The target was an IDEAL domain-containing protein from Bacillaceae, or possibly one domain of it. Its site was a mostly helical surface that mixed hydrophobic side chains with polar and charged ones, and the binder was a nanobody of 122 residues.

Here is the target sequence: MKHEKSYSELTKSCAMNKKKRENYMQNLMIDMIITEALLKRKQQKLVTEIDHALDQKNKAQFMKLTCELNQVNQAFGN

And here is the starting nanobody: QVQLVESGGGVVQAGGSLRLSCAASGSDFRLILMAWYRQAPGNVRRLVAAISVEAGLTNYEDSVRGRFTISRDNAENTVSLQMNSLKPEDTAIYYCNVYYRDSSSGLLYSSWGQGTQVTVSS

Predicted structure:
């Protein structure tokens, strides 16, 4: 997840305009919600693929998919 | 839905062994994947070992390969992590993680344990 860096001059401007600060915080929250939803969808897709790979007992695919799942879960943990 | 009970953590000397256990309980679920993650202070949580519950396929982080063994215990829905030749670098909080489907809905869920501390001293 990423958010914009606040500057001293931007902070003064936003302090004089409460509505602009509220809109900025709302946009950050929307970005976080969208990012979390995309990560959750990717997690579910990977686990579904793992479930199907087990029917074929494909160890190489299992190792690849669990590595990808690890990367997704690291993004949640930050 | 699924409750996880972790056990087996503690303090051990370098070169020693510990066995972690994670039991999943609940009704009408099918486990797909069980895993152990660990998190050292100031670091992200990282995969240590994973096991497919039905097929028994495993994967390990490179740094633990050959020293740690993930296995399904005789008790249903329980997995263990046998940790041999422990090093100070293995010091972390270890978390059990499961993915399962609810049998009635078919929906996929995940659950995390509360974490258990493993401390390896020189």
């Amino acid at each position: 997840m990423k958010h914009e860096k606040s500057y001293s001059e931007l902070t003064k401007s936003c302090a004089m305009n409460k509505k602009k600060r509220e809109n900025y915080m709302q946009n950050l929250m929307i970005d976080m919600i969208i990012t979390e939803a995309l990560l959750k969808r990717k997690q579910q897709k990977l686990v579904t693929e793992i479930d199907h790979a087990l029917d074929q007992k494909n160890k190489a695919q299992f190792m690849k998919l669990t590595c990808e799942l690890n990367q997704v879960n690291q993004a949640f943990g930050n | 839905q699924v409750q996880l009970v972790e056990s087996g953590g503690g303090v051990v000397q370098a070169g020693g062994s510990l066995r972690l256990s994670c039991a999943a309980s609940g009704s009408d679920f099918r486990l797909i994947l069980m895993a152990w993650y660990r998190q050292a202070p100031g670091n992200v949580r990282r995969l240590v070992a994973a096991i497919s519950v039905e097929a028994g396929l495993t994967n390990y982080e490179d740094s633990v390969r050959g020293r740690f063994t993930i296995s399904r215990d005789n008790a249903e829905n329980t997995v263990s992590l046998q940790m041999n030749s422990l090093k100070p670098e293995d010091t972390a909080i270890y978390y059990c993680n499961v993915y399962y489907r609810d049998s009635s809905s078919g929906l996929l869920y995940s659950s995390w344990g509360q974490g258990t501390q493993v401390t390896v001293s020189s």

Residues are numbered sequentially along each chain, without an antibody numbering scheme. All structures and binding outcomes here were computed, and none was measured in an experiment.

At the start, the nanobody's CDR1 lay against the target's Val47, Asp51 and Phe62, and CDR2 covered the stretch from Leu54 to Thr66. CDR3 reached the area around Gln43, while framework residues met Asn70, Asn73 and Gln74.

The first trial, L33A, was predicted to bind much worse. The binder's Leu33, in CDR1, had packed against the target's Phe62, and with alanine there the nanobody could not be placed reliably. A lone methyl group probably left too much empty space beside that aromatic ring.

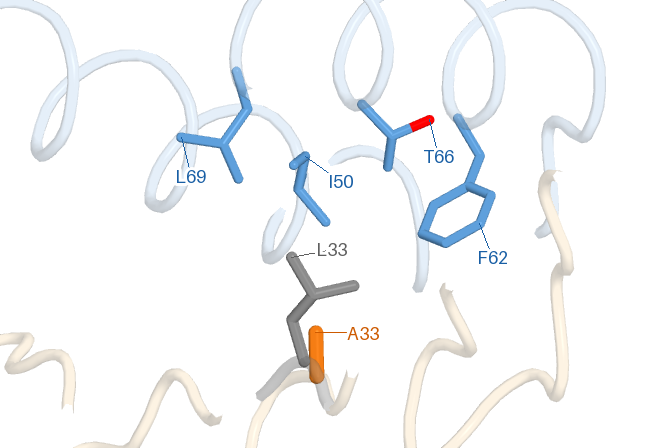
L33A overlaid on the earlier pose near target Ile50, Phe62, Thr66 and Leu69, with the old side chain gray, the new one orange and target residues blue. Here and below, any dashes link polar atoms that lie close in one sampled model; the text goes by what most predictions agree on, which may be fewer bonds.

Next door, I32K made predicted binding far weaker. The binder's Ile32 had rested on the target's Val47 and Asp51, and the variant had no dependable pose. A lysine might seem a good partner for that aspartate, but the position apparently needed hydrophobic packing more than a charge.

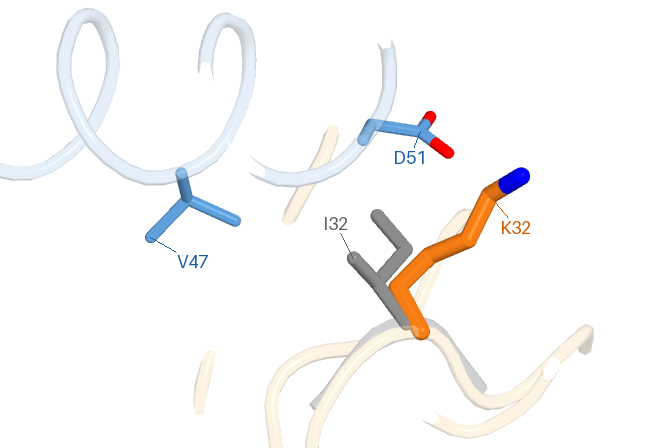
I32K overlaid on the earlier pose, beside target Val47 and Asp51.

In CDR2, N59L was predicted to bind far worse. The binder's Asn59 had packed against the target's Phe62 and Met63, hydrogen bonding to Thr66 and the Met63 backbone. Leucine is similar in size, but its side chain cannot make those bonds, which may explain why no convincing complex emerged.

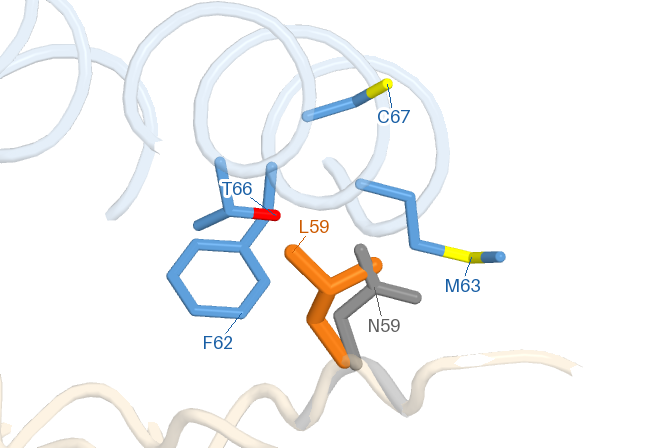
N59L on the earlier pose, with target Phe62, Met63, Thr66 and Cys67.

With L57M/S110E, predicted binding was stronger. In CDR2, Met57 kept leucine's contacts with the target's Leu54, Lys57, Lys59 and Phe62, and also reached Asn58. In CDR3, Ser110 had only grazed the target's Lys40 and Gln43, whereas Glu110 formed a salt bridge with the lysine and a hydrogen bond with the glutamine.

Elsewhere, the binder's Arg46 gained a hydrogen bond to target Gln74, and its Leu47 lost contact with target Thr66. Longer reach may have helped at either substituted position, and both were carried forward in the best design so far.

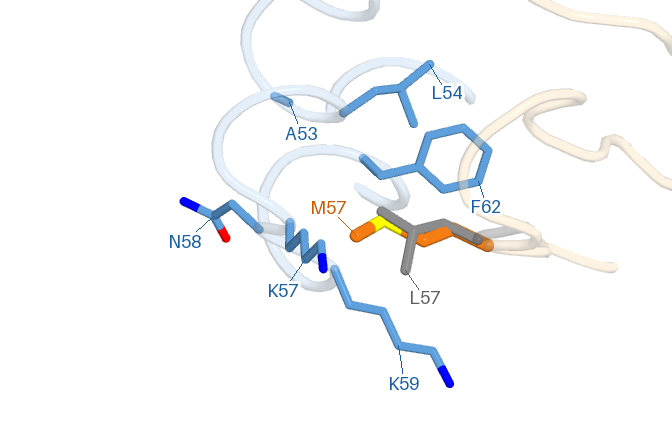
L57M among target Ala53, Leu54, Lys57, Asn58, Lys59 and Phe62.

The next trial, N59K/L108F, gave much weaker predicted binding. It removed the binder's hydrogen-bonding Asn59 and enlarged Leu108, which had packed from CDR3 against the target's Gln44 and Val47. No trustworthy pose resulted. Losing the asparagine again was a plausible cause, though the bulkier phenylalanine could have contributed.

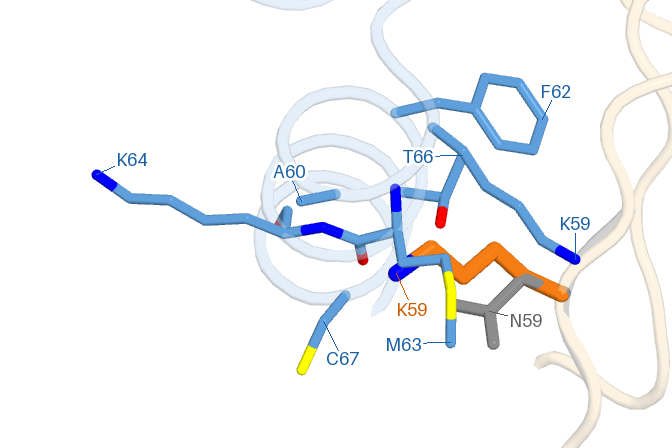
N59K on the earlier pose, near target Lys59, Phe62, Met63 and Thr66.

V53P, in CDR2, was predicted to bind better and joined the best design so far. Neither valine nor proline touched the target consistently, so contacts did not explain the gain. Proline restricts the backbone, and it may have steadied the loop in a useful shape.

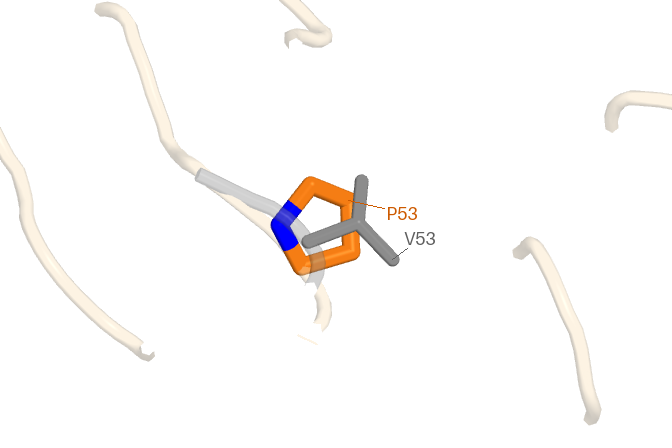
V53P, with no target residue close enough to be drawn.

One position earlier, S52N weakened predicted binding. The binder's small Ser52 had fitted against the target's Leu54 and Phe62, while asparagine kept only Leu54. The larger polar group seemed a poorer fit for this hydrophobic spot.

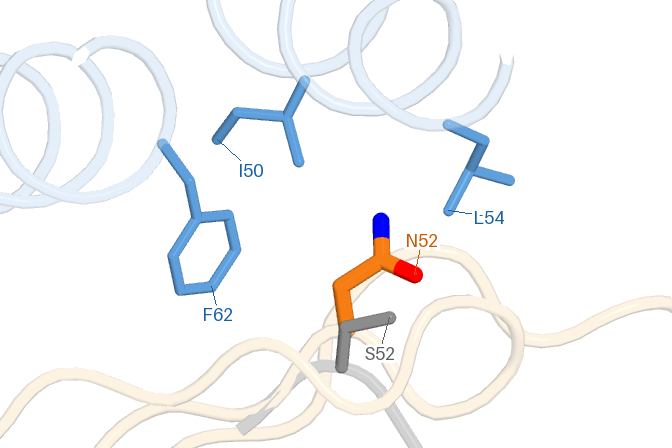
S52N beside target Ile50, Leu54 and Phe62.

S52R, at the same position, was predicted to bind much worse. The serine's contacts with target Leu54 and Phe62 gave way to a complex with no reliable arrangement. Together with the asparagine result, this suggested little room for a large side chain, particularly a charged one.

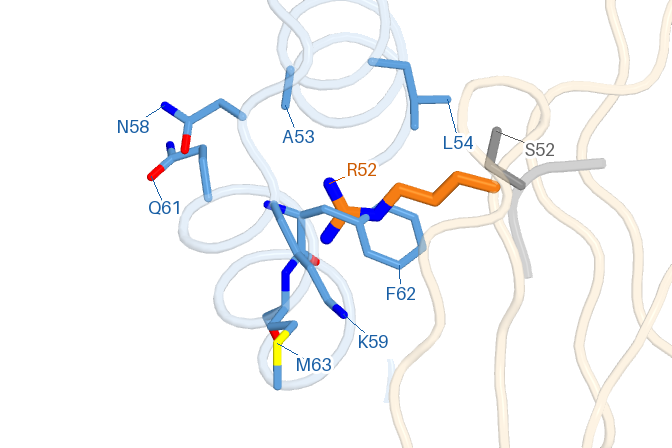
S52R on the earlier pose, near target Leu54, Lys59, Phe62 and Met63.

Back in CDR1, predicted binding was far weaker for R30Y/I32E. The binder's Arg30 had formed a salt bridge with the target's Asp51, and tyrosine made no lasting contact. Glu32 replaced isoleucine's packing on Val47 and Asp51 with a negative charge close to that same aspartate.

The binder's Ala50 and Pro53 gained some packing, but its Arg46 lost packing on Gln74, and Tyr99 and Arg101 lost hydrogen bonds to the target's Asn73 and Thr48. Lost attraction and new repulsion at Asp51 could each have done harm.

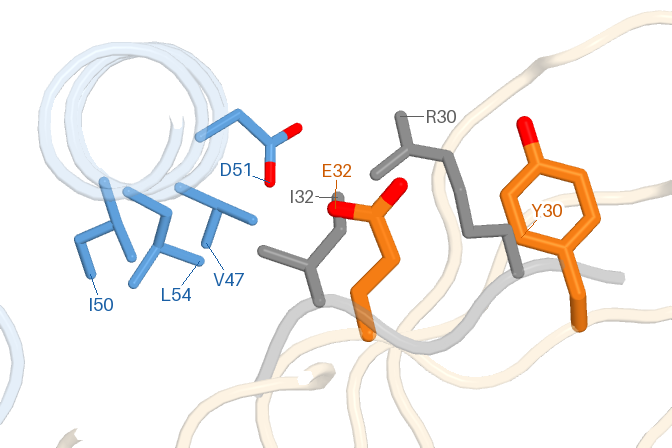
R30Y/I32E facing target Val47, Ile50, Asp51 and Leu54.

M57L/E110S restored two starting residues and was predicted to bind worse than the best design so far. The binder's Leu57 lacked methionine's contacts with target Leu54 and Asn58. Ser110 hydrogen bonded to target Lys40, but the salt bridge and the bond to Gln43 were gone. This supported the earlier pair without showing which member mattered more.

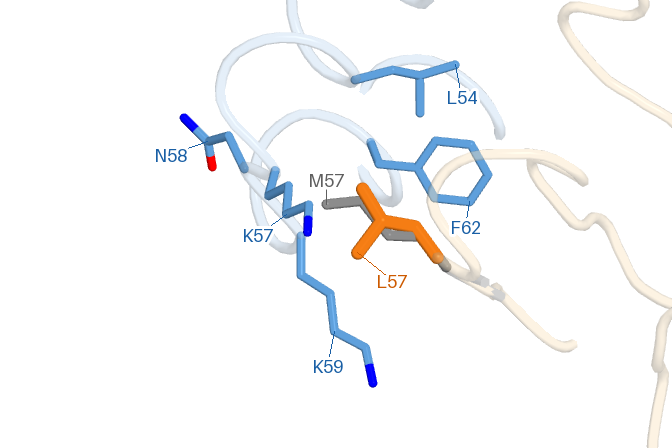
M57L beside target Leu54, Lys57, Asn58, Lys59 and Phe62.

For D28S/E54D, predicted binding was stronger, and both substitutions were kept. Binder positions 28, in CDR1, and 54, in CDR2, had no persistent target contact before or after. Removing one acidic side chain and shortening another might have altered loop shape or electrostatics, but the contacts offered no explanation.

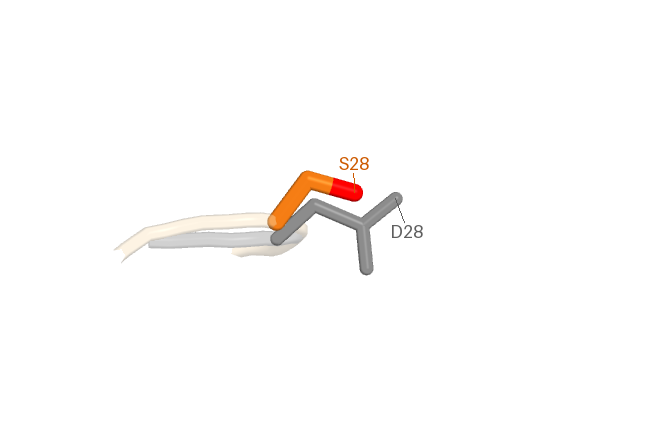
D28S, with no target residue near enough to appear.

M57W/R101Q was predicted to bind worse. The binder's Trp57 touched the same target residues as methionine. In CDR3, however, Arg101 had made a salt bridge with target Asp51 and a hydrogen bond with Thr48, and the shorter, neutral glutamine held neither. The binder's Leu108 also shifted from target Gln44 to Thr48. Losing the arginine seemed the likelier cause, although tryptophan was never tested alone.

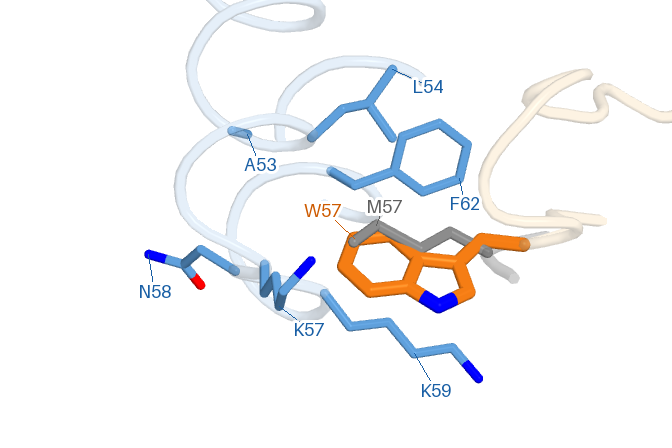
M57W among target Ala53, Leu54, Lys57, Asn58, Lys59 and Phe62.

L33V left predicted binding about the same and was not adopted. The binder's Leu33 by then packed on target Phe62 and Thr66, while valine touched Phe62 and Ile50. Nearby, the binder's Ile32, Ala50 and Pro53 gained packing as Ser52 and Met57 lost some. Unlike alanine, valine apparently kept enough hydrophobic bulk for the interface to adjust around it.

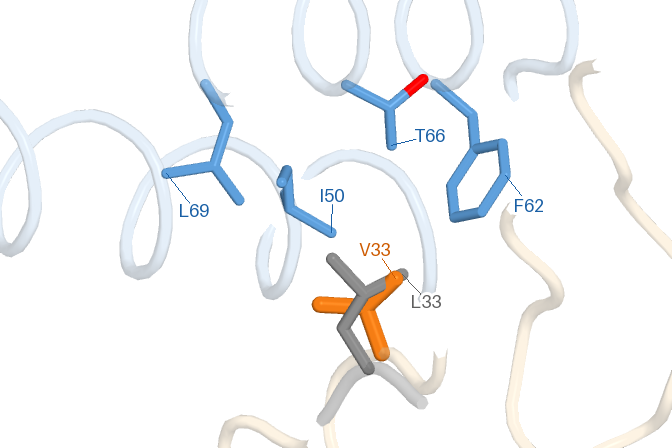
L33V near target Ile50, Phe62, Thr66 and Leu69.

With I32L/Y99R, the nanobody was predicted to bind far worse. Its Tyr99, in CDR3, had packed against the target's Gln43, Val47 and Leu69 and hydrogen bonded to Gln43 and Asn73, while its Ile32 had also lain against Val47. The variant's position on the target was uncertain. Replacing an aromatic ring with a flexible, charged chain was the more drastic change, but leucine's different branching could also have mattered.

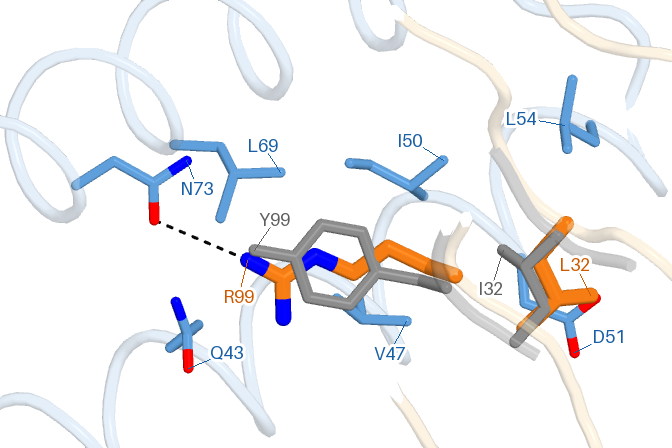
I32L/Y99R on the earlier pose, with target Gln43, Val47, Asp51, Leu69 and Asn73.

Predicted binding was also much weaker for S52N/Y99F. The binder's Asn52 again missed target Phe62. Phe99 preserved the ring's packing on target Gln43, Val47 and Leu69 but, lacking a hydroxyl, lost the hydrogen bonds to Gln43 and Asn73. S52N alone had cost less, in a slightly different background, which suggested that the hydroxyl mattered.

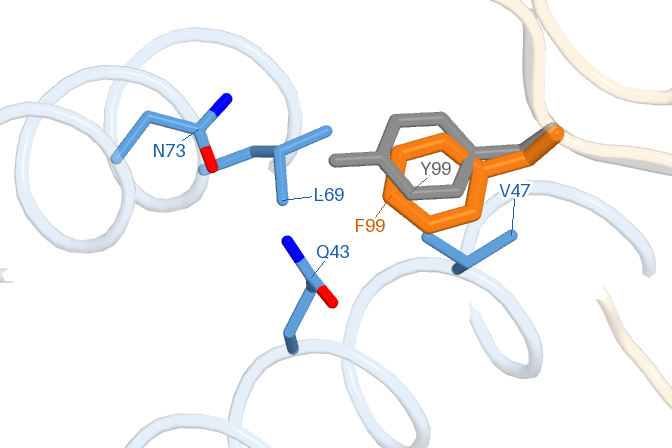
Y99F among target Gln43, Val47, Leu69 and Asn73.

S103R/E110N, both in CDR3, made little difference to predicted binding and was not kept. Binder position 103 had no stable target contact with either side chain. Asn110 hydrogen bonded to target Lys40, replacing glutamate's salt bridge and losing the bond to Gln43. The salt bridge therefore looked dispensable, unless the new arginine compensated indirectly.

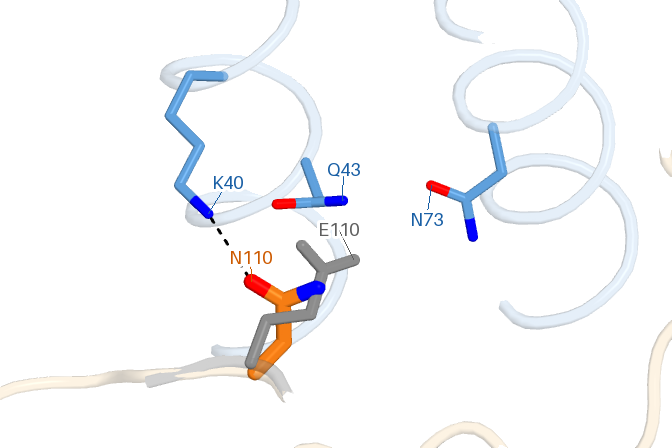
E110N near target Lys40, Gln43 and Asn73.

The best design overall carried D28S/V53P/E54D/L57M/S110E. It was predicted to bind far better than the starting nanobody, with a confidently modelled interface.

Here is its sequence: QVQLVESGGGVVQAGGSLRLSCAASGSSFRLILMAWYRQAPGNVRRLVAAISPDAGMTNYEDSVRGRFTISRDNAENTVSLQMNSLKPEDTAIYYCNVYYRDSSSGLLYESWGQGTQVTVSS

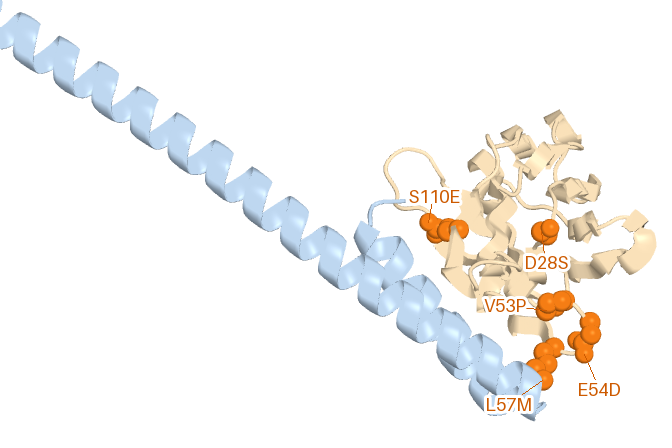
The whole final complex, with the target pale blue, the binder pale orange and side chains that differ from the start as orange spheres.

So what did this target want from a binder? The predictions favored hydrophobic packing on its Val47 and Phe62, supplied by isoleucine at binder position 32 and leucine or valine at 33, with a small serine at 52. Around that core, they favored Asn59 hydrogen bonding to the target's Thr66 and Met63 backbone, and Tyr99 offering both a ring and a hydroxyl. Arginines at binder positions 30 and 101 paired with target Asp51, though neither was tested alone.

Toward the edges, the predictions favored methionine at binder position 57 together with a polar residue at 110, glutamate or perhaps asparagine, reaching target Lys40. They also favored Pro53 and the Ser28 and Asp54 pair, which made no steady contact. The binder's framework residues 37 and 44 to 47 met the target from Asn70 to Asn78, but were never varied.

The changes to avoid, by these predictions, were a charge at binder position 32, alanine at 33, extra bulk at 52, and any loss of the hydrogen bonds made by Asn59 and Tyr99.